# Designing a minibinder against Discoidin-1

The target is the F5/8 type C domain of Discoidin-1 subunit A from Dictyostelium discoideum.

Target sequence: STQGLVQLLANAQCHLRTSTNYNGVHTQFNSALNYKNNGTNTIDGSEAWCSSIVDTNQYIVAGCEVPRTFMCVALQGRGDADQWVTSYKIRYSLDNVSWFEYRNGAAVTGVTDRNTVVNHFFDTPIRARSIAIHPLTWNGHISLRCEFYTQ

Starting binder: MSKKKFLTPKEQREKANEIYNLLAEYFKEEGIDVSEEDLYDLLDIAIKDVEIADFTDELLEEKKKAAFEEVLRRR

Structure prediction before any mutation:
Amino acid sequence: STQGLVQLLANAQCHLRTSTNYNGVHTQFNSALNYKNNGTNTIDGSEAWCSSIVDTNQYIVAGCEVPRTFMCVALQGRGDADQWVTSYKIRYSLDNVSWFEYRNGAAVTGVTDRNTVVNHFFDTPIRARSIAIHPLTWNGHISLRCEFYTQ
Amino acid sequence: MSKKKFLTPKEQREKANEIYNLLAEYFKEEGIDVSEEDLYDLLDIAIKDVEIADFTDELLEEKKKAAFEEVLRRR
Repeated sequence: STQGLVQLLANAQCHLRTSTNYNGVHTQFNSALNYKNNGTNTIDGSEAWCSSIVDTNQYIVAGCEVPRTFMCVALQGRGDADQWVTSYKIRYSLDNVSWFEYRNGAAVTGVTDRNTVVNHFFDTPIRARSIAIHPLTWNGHISLRCEFYTQ
Repeated sequence: MSKKKFLTPKEQREKANEIYNLLAEYFKEEGIDVSEEDLYDLLDIAIKDVEIADFTDELLEEKKKAAFEEVLRRR
């Protein structure tokens, strides 16, 4: 359960960057958990971040100004299309120079539909300033919504 | 104090919408016909690798020139 944990992205405590975006209305700005495009703004595009390139070199990374203790990562698919990440790996860094692979790069199970949120609690909380989701397998396209939780 | 200000996802989308509208107005004023699809691509180019909270008027002018050059290159 994520009860009592703090959402880092929803509370603007960290920022997201991506490897590629399909275009300017398929960016990480649309990747909040449960984001729904209600048509308010012209730019309210896809209900997910969507990559431009579809291969295993893609990533979305949360960067925080100070080190954080990451308890959990939440993953969700794309709300407005049959696209989702079915497995991924986690990389992280304390100093943004040296990077480490969670579980030595072993795959973490992702999602299997558009909207079900799947939480992965790390084996041991991760102390880092940056943490990245690297999609490994997917359905349709590399598209996701996500959140990171701290204590 | 050099803390960066981060924006919520909603605030980021609002800022991106402002940038989109400024790009659209720029090309309209220059008399250059660009499709909505092209504007989406140009928006991505403009905001790629930039902290959207740090988007200044000077940076916007730089991005407008880059977008104009990209349109010319595609012709």

Every structure here is a computed model of the complex, and every binding outcome is a prediction rather than a measurement.

## Mutant 1

Our calculations indicate that phenylalanine in place of Gln12, with threonine in place of Asp44, strongly disfavors complex formation. In the starting binder, Gln12 rests against target Phe29 and Asp44 hydrogen-bonds to target Asn21. The mutant cannot be placed reliably, and we cannot say which mutation is responsible. The starting design remains the template.

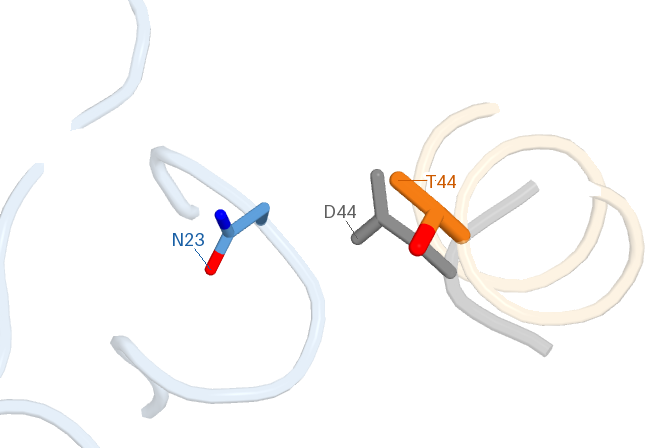
Threonine (orange) in place of Asp44 (gray) near target Asn23 (blue), with the old binder laid onto the new pose. Only one of the repeated predictions is pictured each time, with dashes for its possible hydrogen bonds; the text goes by what most predictions agree on, which may be fewer bonds.

## Mutant 2

Tyrosine in place of Phe6, with aspartate in place of Glu51, registers as a possible slight affinity gain in the model. The binder's ring still lies along target Ala12 through His15 and now hydrogen-bonds to the backbone of target Glu65. The shorter acid keeps its hydrogen bond to target His15 but gives up a salt bridge to target Arg17. Neither mutation can be credited alone, and both enter the template.

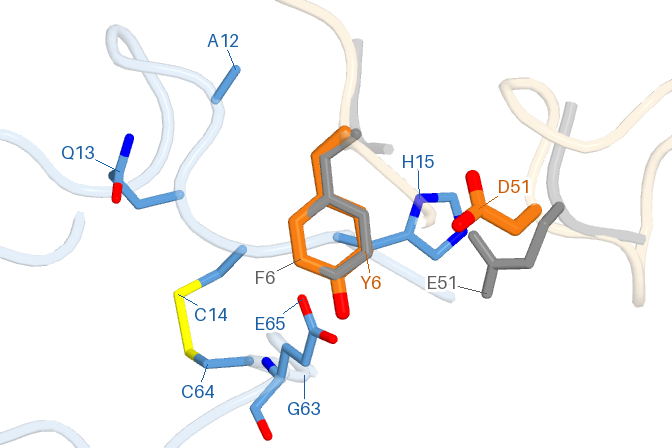
Tyrosine in place of Phe6 and aspartate in place of Glu51, with target Ala12 through His15 and Glu65.

## Mutant 3

With methionine in place of Tyr40, serine in place of Asp44 and tryptophan in place of Lys48, predicted affinity is lower. The binder gains packing against target Ile43 and Thr20, but loses hydrogen bonds to target Asn21 and the backbone of target Thr18 and Ser19. Nonpolar contact is probably a poor exchange along this polar loop. The template stands.

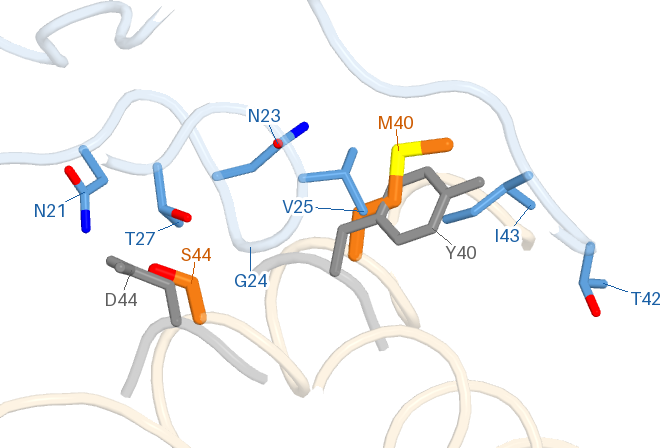
Methionine in place of Tyr40 and serine in place of Asp44, near target Asn21, Asn23, Val25 and Ile43.

## Mutant 4

Modelled on the target, the mutant with glutamate in place of Tyr40 seems no different as a binder. Glutamate keeps the packing against target Asn23 and Val25 and the main-chain hydrogen bond to target Gly24, and adds a hydrogen bond to that asparagine. The ring appears dispensable here, but the mutation is not adopted.

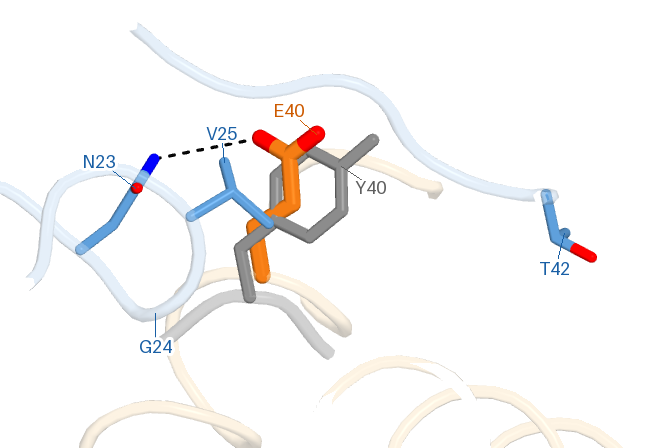
Glutamate in place of Tyr40, beside target Asn23, Gly24 and Val25.

## Mutant 5

Where the binder has histidine in place of Lys4 and leucine in place of Ile47, its computed affinity is roughly preserved. Either residue at position 4 only grazes target Glu65. Leucine meets target Phe29 more loosely than isoleucine does, at no evident net cost. Neither mutation is kept.

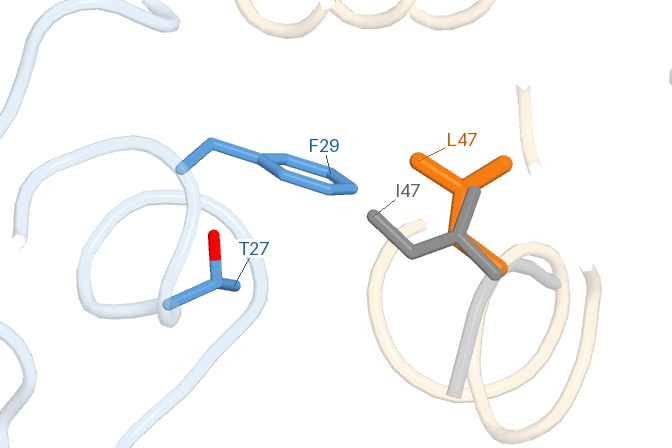
Leucine in place of Ile47, near target Thr27 and Phe29.

## Mutant 6

The calculations find phenylalanine in place of Tyr6, with aspartate in place of Glu37, about neutral toward complex formation. The restored phenylalanine covers target Ala12 through His15 without the hydrogen bond to target Glu65, while binder position 37 makes no lasting contact. This suggests that the ring matters more than its hydroxyl. The template keeps Tyr6 and Glu37.

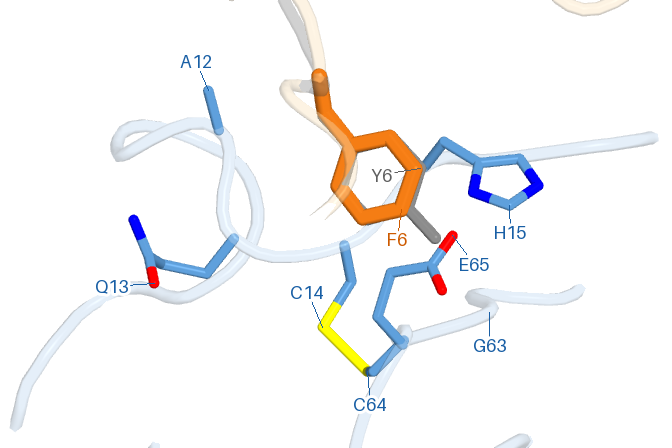
Phenylalanine in place of Tyr6, with target Ala12 through His15 and Glu65.

## Mutant 7

Isoleucine in place of Leu59 registers as making little difference to predicted affinity. Neither side chain, on the binder's third helix, engages the target consistently. A few contacts shift elsewhere without apparent benefit, and the template is unchanged.

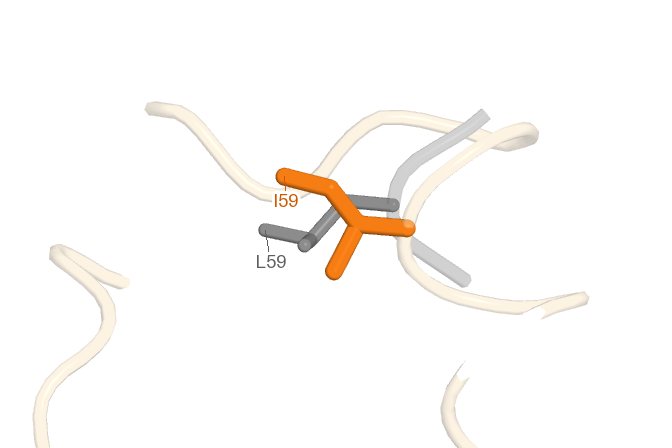
Isoleucine in place of Leu59, with no target residue close enough to draw.

## Mutant 8

With phenylalanine in place of Leu43, predicted affinity is much higher. From the binder's second helix, leucine contacts target Gly24, whereas the larger ring also reaches target Ile43. Glycine leaves its backbone exposed to a flat ring, and isoleucine offers a hydrophobic partner, so better burial is a plausible explanation.

Farther away, binder Tyr6 adds packing against target Cys64 and Glu65, and the backbone of binder Leu7 hydrogen-bonds to target His15, as though the whole binder sits more snugly. This mutant becomes the template.

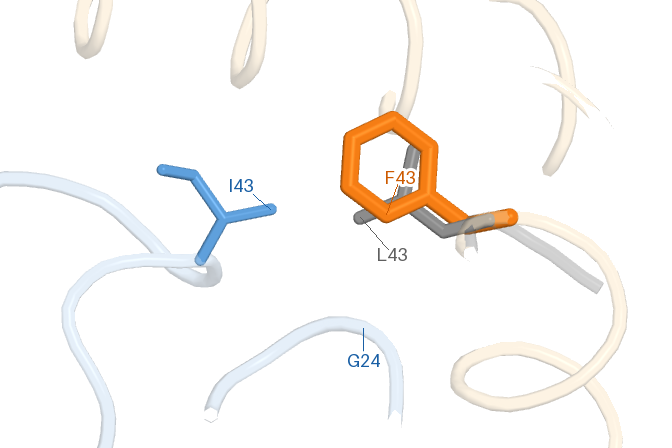
Phenylalanine in place of Leu43, with target Gly24 and Ile43.

## Mutant 9

In the modelled complex, glutamate in place of Tyr40 and asparagine in place of Asp44 give a seemingly equivalent binder. Binder Glu40 again hydrogen-bonds to target Asn23. Binder Asn44 retains the bond to target Asn21 and adds one to its backbone, as an amide donor can. These bonds may do little more than replace bonds to water. The template stays as it is.

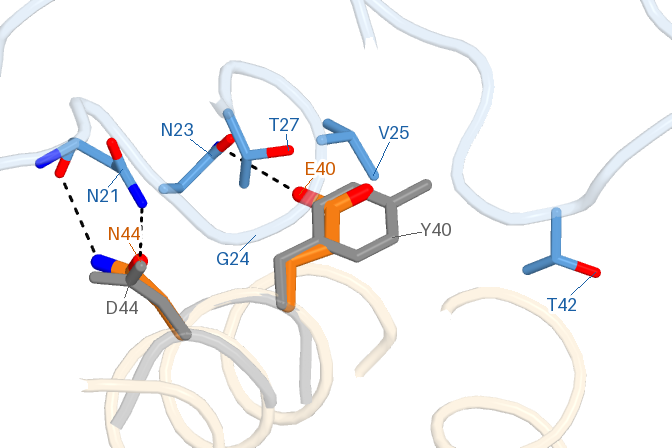
Asparagine in place of Asp44 and glutamate in place of Tyr40, near target Asn21 and Asn23 through Val25.

## Mutant 10

Where isoleucine stands in place of Tyr6, expected affinity falls sharply. Tyrosine spans target Ala12 through His15, Cys64 and Glu65, while isoleucine merely brushes target Asn11 and Ala12. Neighboring binder residues Leu7 and Pro9 lose contacts too. Since phenylalanine is tolerated, the site apparently needs a broad aromatic face, which a branched aliphatic chain cannot supply. Tyr6 stays.

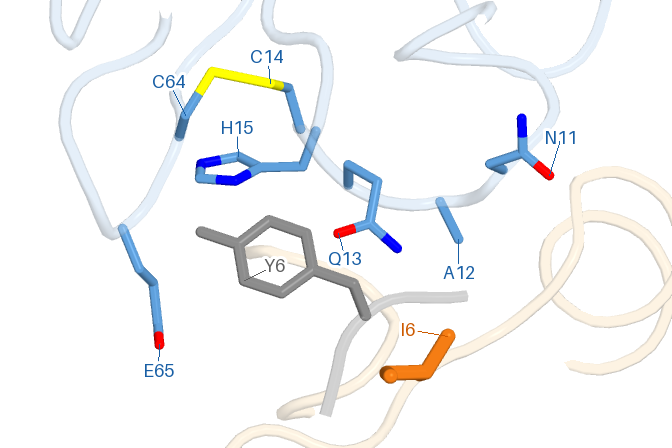
Isoleucine in place of Tyr6, with target Asn11 through His15, Cys64 and Glu65.

## Mutant 11

Our calculations indicate that tyrosine in place of Asn17 disfavors complex formation. From the binder's first helix, the asparagine hydrogen-bonds to target Asn41 and the backbone of target Thr42 and Ile43. Tyrosine preserves the packing but none of those bonds, so a compact amide seems better matched to this loop. Asn17 is retained.

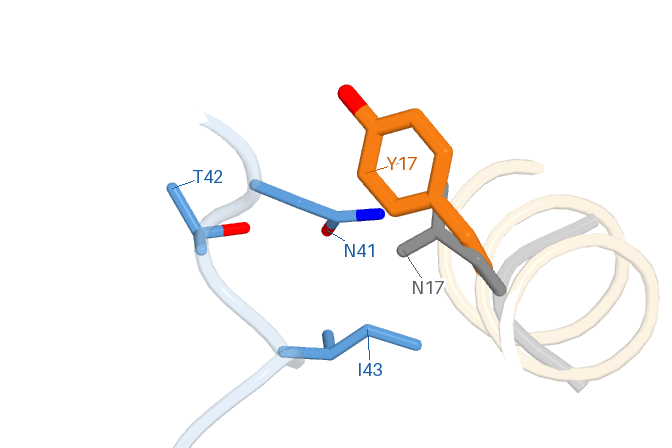
Tyrosine in place of Asn17, beside target Asn41, Thr42 and Ile43.

## Mutant 12

Serine in place of Arg13, phenylalanine in place of Asn17 and tyrosine in place of Ile52 together signal a large predicted affinity loss. In the template, Arg13 forms a salt bridge with target Asp44, Asn17 bonds to the target's Asn41 loop, and Ile52 leans on target Phe29. Losing the polar anchors could explain the result, but the mutant's placement is too uncertain to interpret. It is discarded.

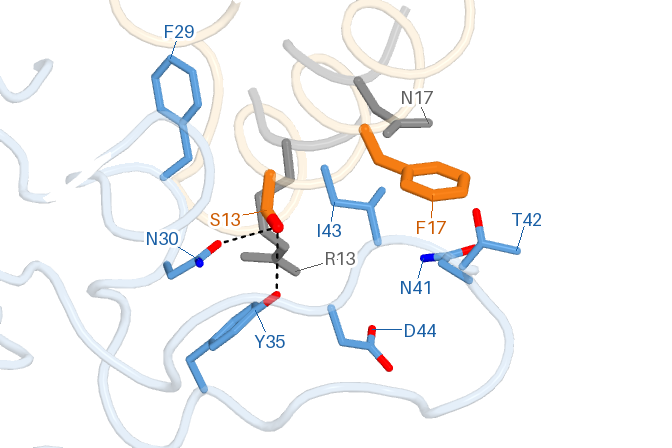
Serine in place of Arg13 and phenylalanine in place of Asn17, with target Phe29, Tyr35 and Asn41 through Asp44.

## Mutant 13

With methionine in place of Arg13 and alanine in place of Asp49, computed affinity is much lower. Methionine packs widely, including against target Phe29 and Tyr35, but cannot form the salt bridge to target Asp44. Binder position 49 loses its backbone hydrogen bond to target Arg17. That bond also disappears in neutral mutants, which casts suspicion on the loss of binder Arg13 without isolating it. Neither mutation is kept.

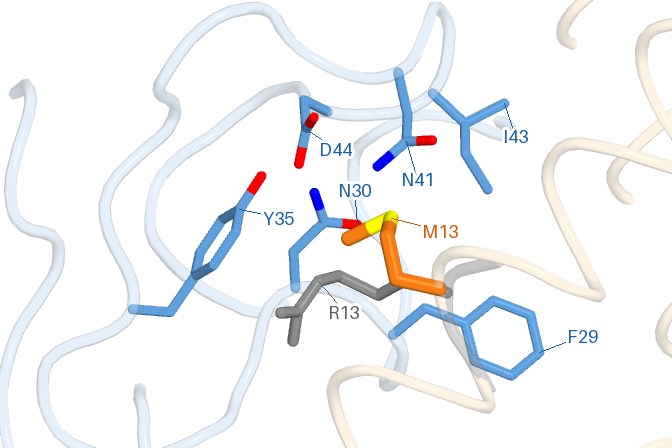
Methionine in place of Arg13, among target Phe29, Tyr35, Ile43 and Asp44.

## Mutant 14

Modelled on its own, asparagine in place of Asp44 seems to leave binding much the same. The amide adds a hydrogen bond to the backbone of target Asn21 and touches target Gly24. Meanwhile, binder Lys48 and Asp49 lose bonds to target Ser19 and Arg17, perhaps offsetting the gain. The template is unchanged.

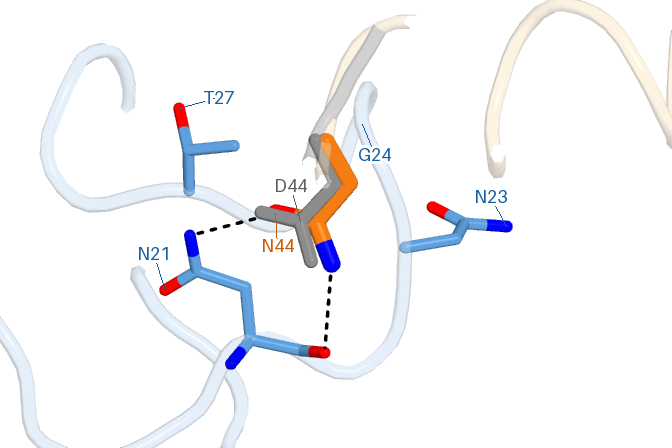
Asparagine in place of Asp44, near target Asn21, Asn23 and Gly24.

## Mutant 15

Where the binder carries phenylalanine in place of Tyr26, glutamate in place of Tyr40 and asparagine in place of Asp44, its predicted affinity climbs slightly. Binder Glu40 and Asn44 repeat their hydrogen bonds to target Asn23 and Asn21. The only difference from the neutral mutant 9 is Phe26, on the binder's first helix, yet neither ring there makes sustained contact with the target. The contacts therefore do not explain the gain. All three mutations enter the template.

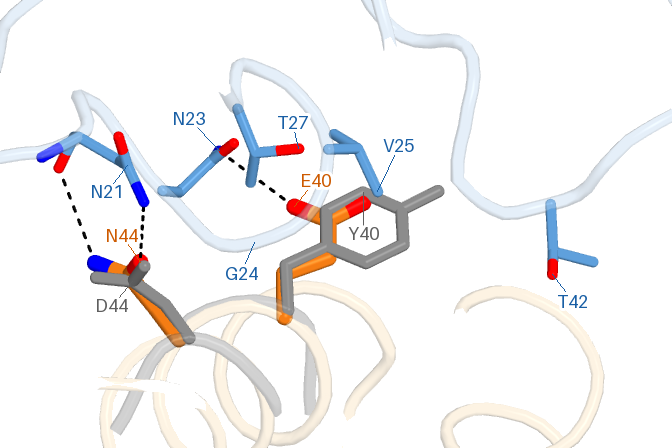
Asparagine in place of Asp44 and glutamate in place of Tyr40, with target Asn21 and Asn23 through Val25.

## Mutant 16

By our calculations, threonine in place of Lys4, with serine in place of Asn21, is about neutral toward complex formation. The binder loses a backbone hydrogen bond from position 4 to target Glu65 and a hydrogen bond from position 21 to target Thr42. A new salt bridge between binder Lys3 and target Glu65 may compensate. Neither mutation is carried forward.

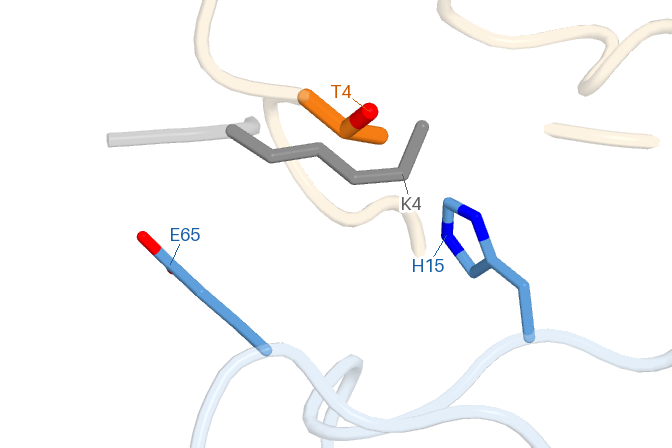
Threonine in place of Lys4, near target His15 and Glu65.

## Mutant 17

Aspartate in place of Lys4, leucine in place of Glu40 and tyrosine in place of Asn44 are flagged for a large predicted affinity loss. Binder Asp4 brings a negative charge close to target Glu65. Binder Leu40 loses the hydrogen bonds to target Asn23 and Gly24, and Tyr44 loses those to target Asn21. Repulsion and lost polar pairing may both contribute, but their effects cannot be separated. The template stands.

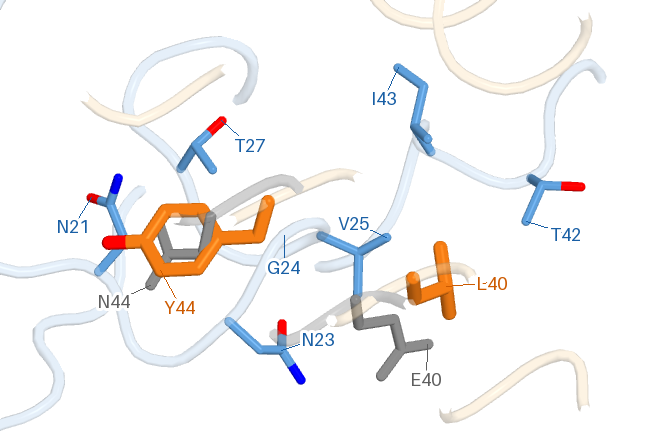
Tyrosine in place of Asn44 and leucine in place of Glu40, near target Asn21 and Asn23 through Val25.

## The final design

The best design overall is mutant 15, which is predicted to bind far better than the starting binder. It differs from the start by carrying Tyr6, Phe26, Glu40, Phe43, Asn44 and Asp51, and its interface is modelled with confidence.

Final binder: MSKKKYLTPKEQREKANEIYNLLAEFFKEEGIDVSEEDLEDLFNIAIKDVDIADFTDELLEEKKKAAFEEVLRRR

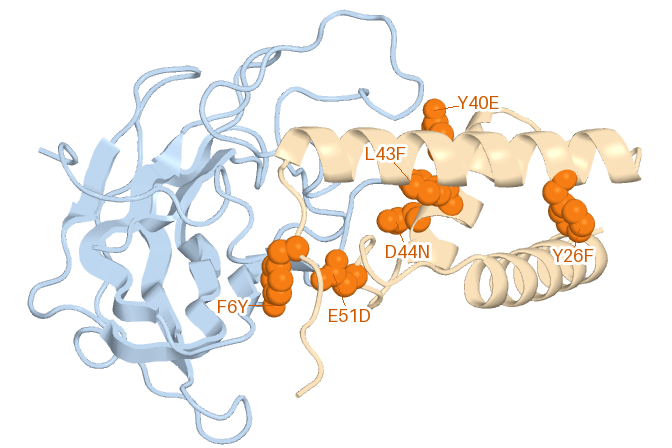
The whole final complex, with the target pale blue, the binder pale orange and the side chains that differ from the start as orange spheres.

## What this target wants from a binder

The predictions favor aromatic rings at two binder positions, each supported by a single mutation. Position 6 takes tyrosine or phenylalanine to cover target Ala12 through His15 and Glu65. Position 43 does much better with phenylalanine than leucine, reaching both Gly24 and Ile43 of the target.

On the binder's first helix, they favor the compact amide of Asn17 against target Asn41 through Ile43. They probably also favor Arg13 against target Phe29 and Tyr35, although it is never changed alone and its salt bridge is absent from the final model. Binder Gln12, Ala16, Ile47 and Ile52 complete the packing around target Phe29.

Facing the target loop from Ser19 to Val25, the favored designs keep hydrogen-bonding partners: asparagine or aspartate at binder position 44 and lysine at 48. Position 40 accepts tyrosine or glutamate, both preserving the main-chain bond to target Gly24, and an acid at 51 pairs with target His15.

The predictions argue against isoleucine at binder position 6 and a bulky ring at 17. Less directly, since the evidence comes from combined mutations, they also discourage removing binder Arg13, placing an acid beside target Glu65, and trading hydrogen bonds to the target's polar loops for hydrophobic bulk.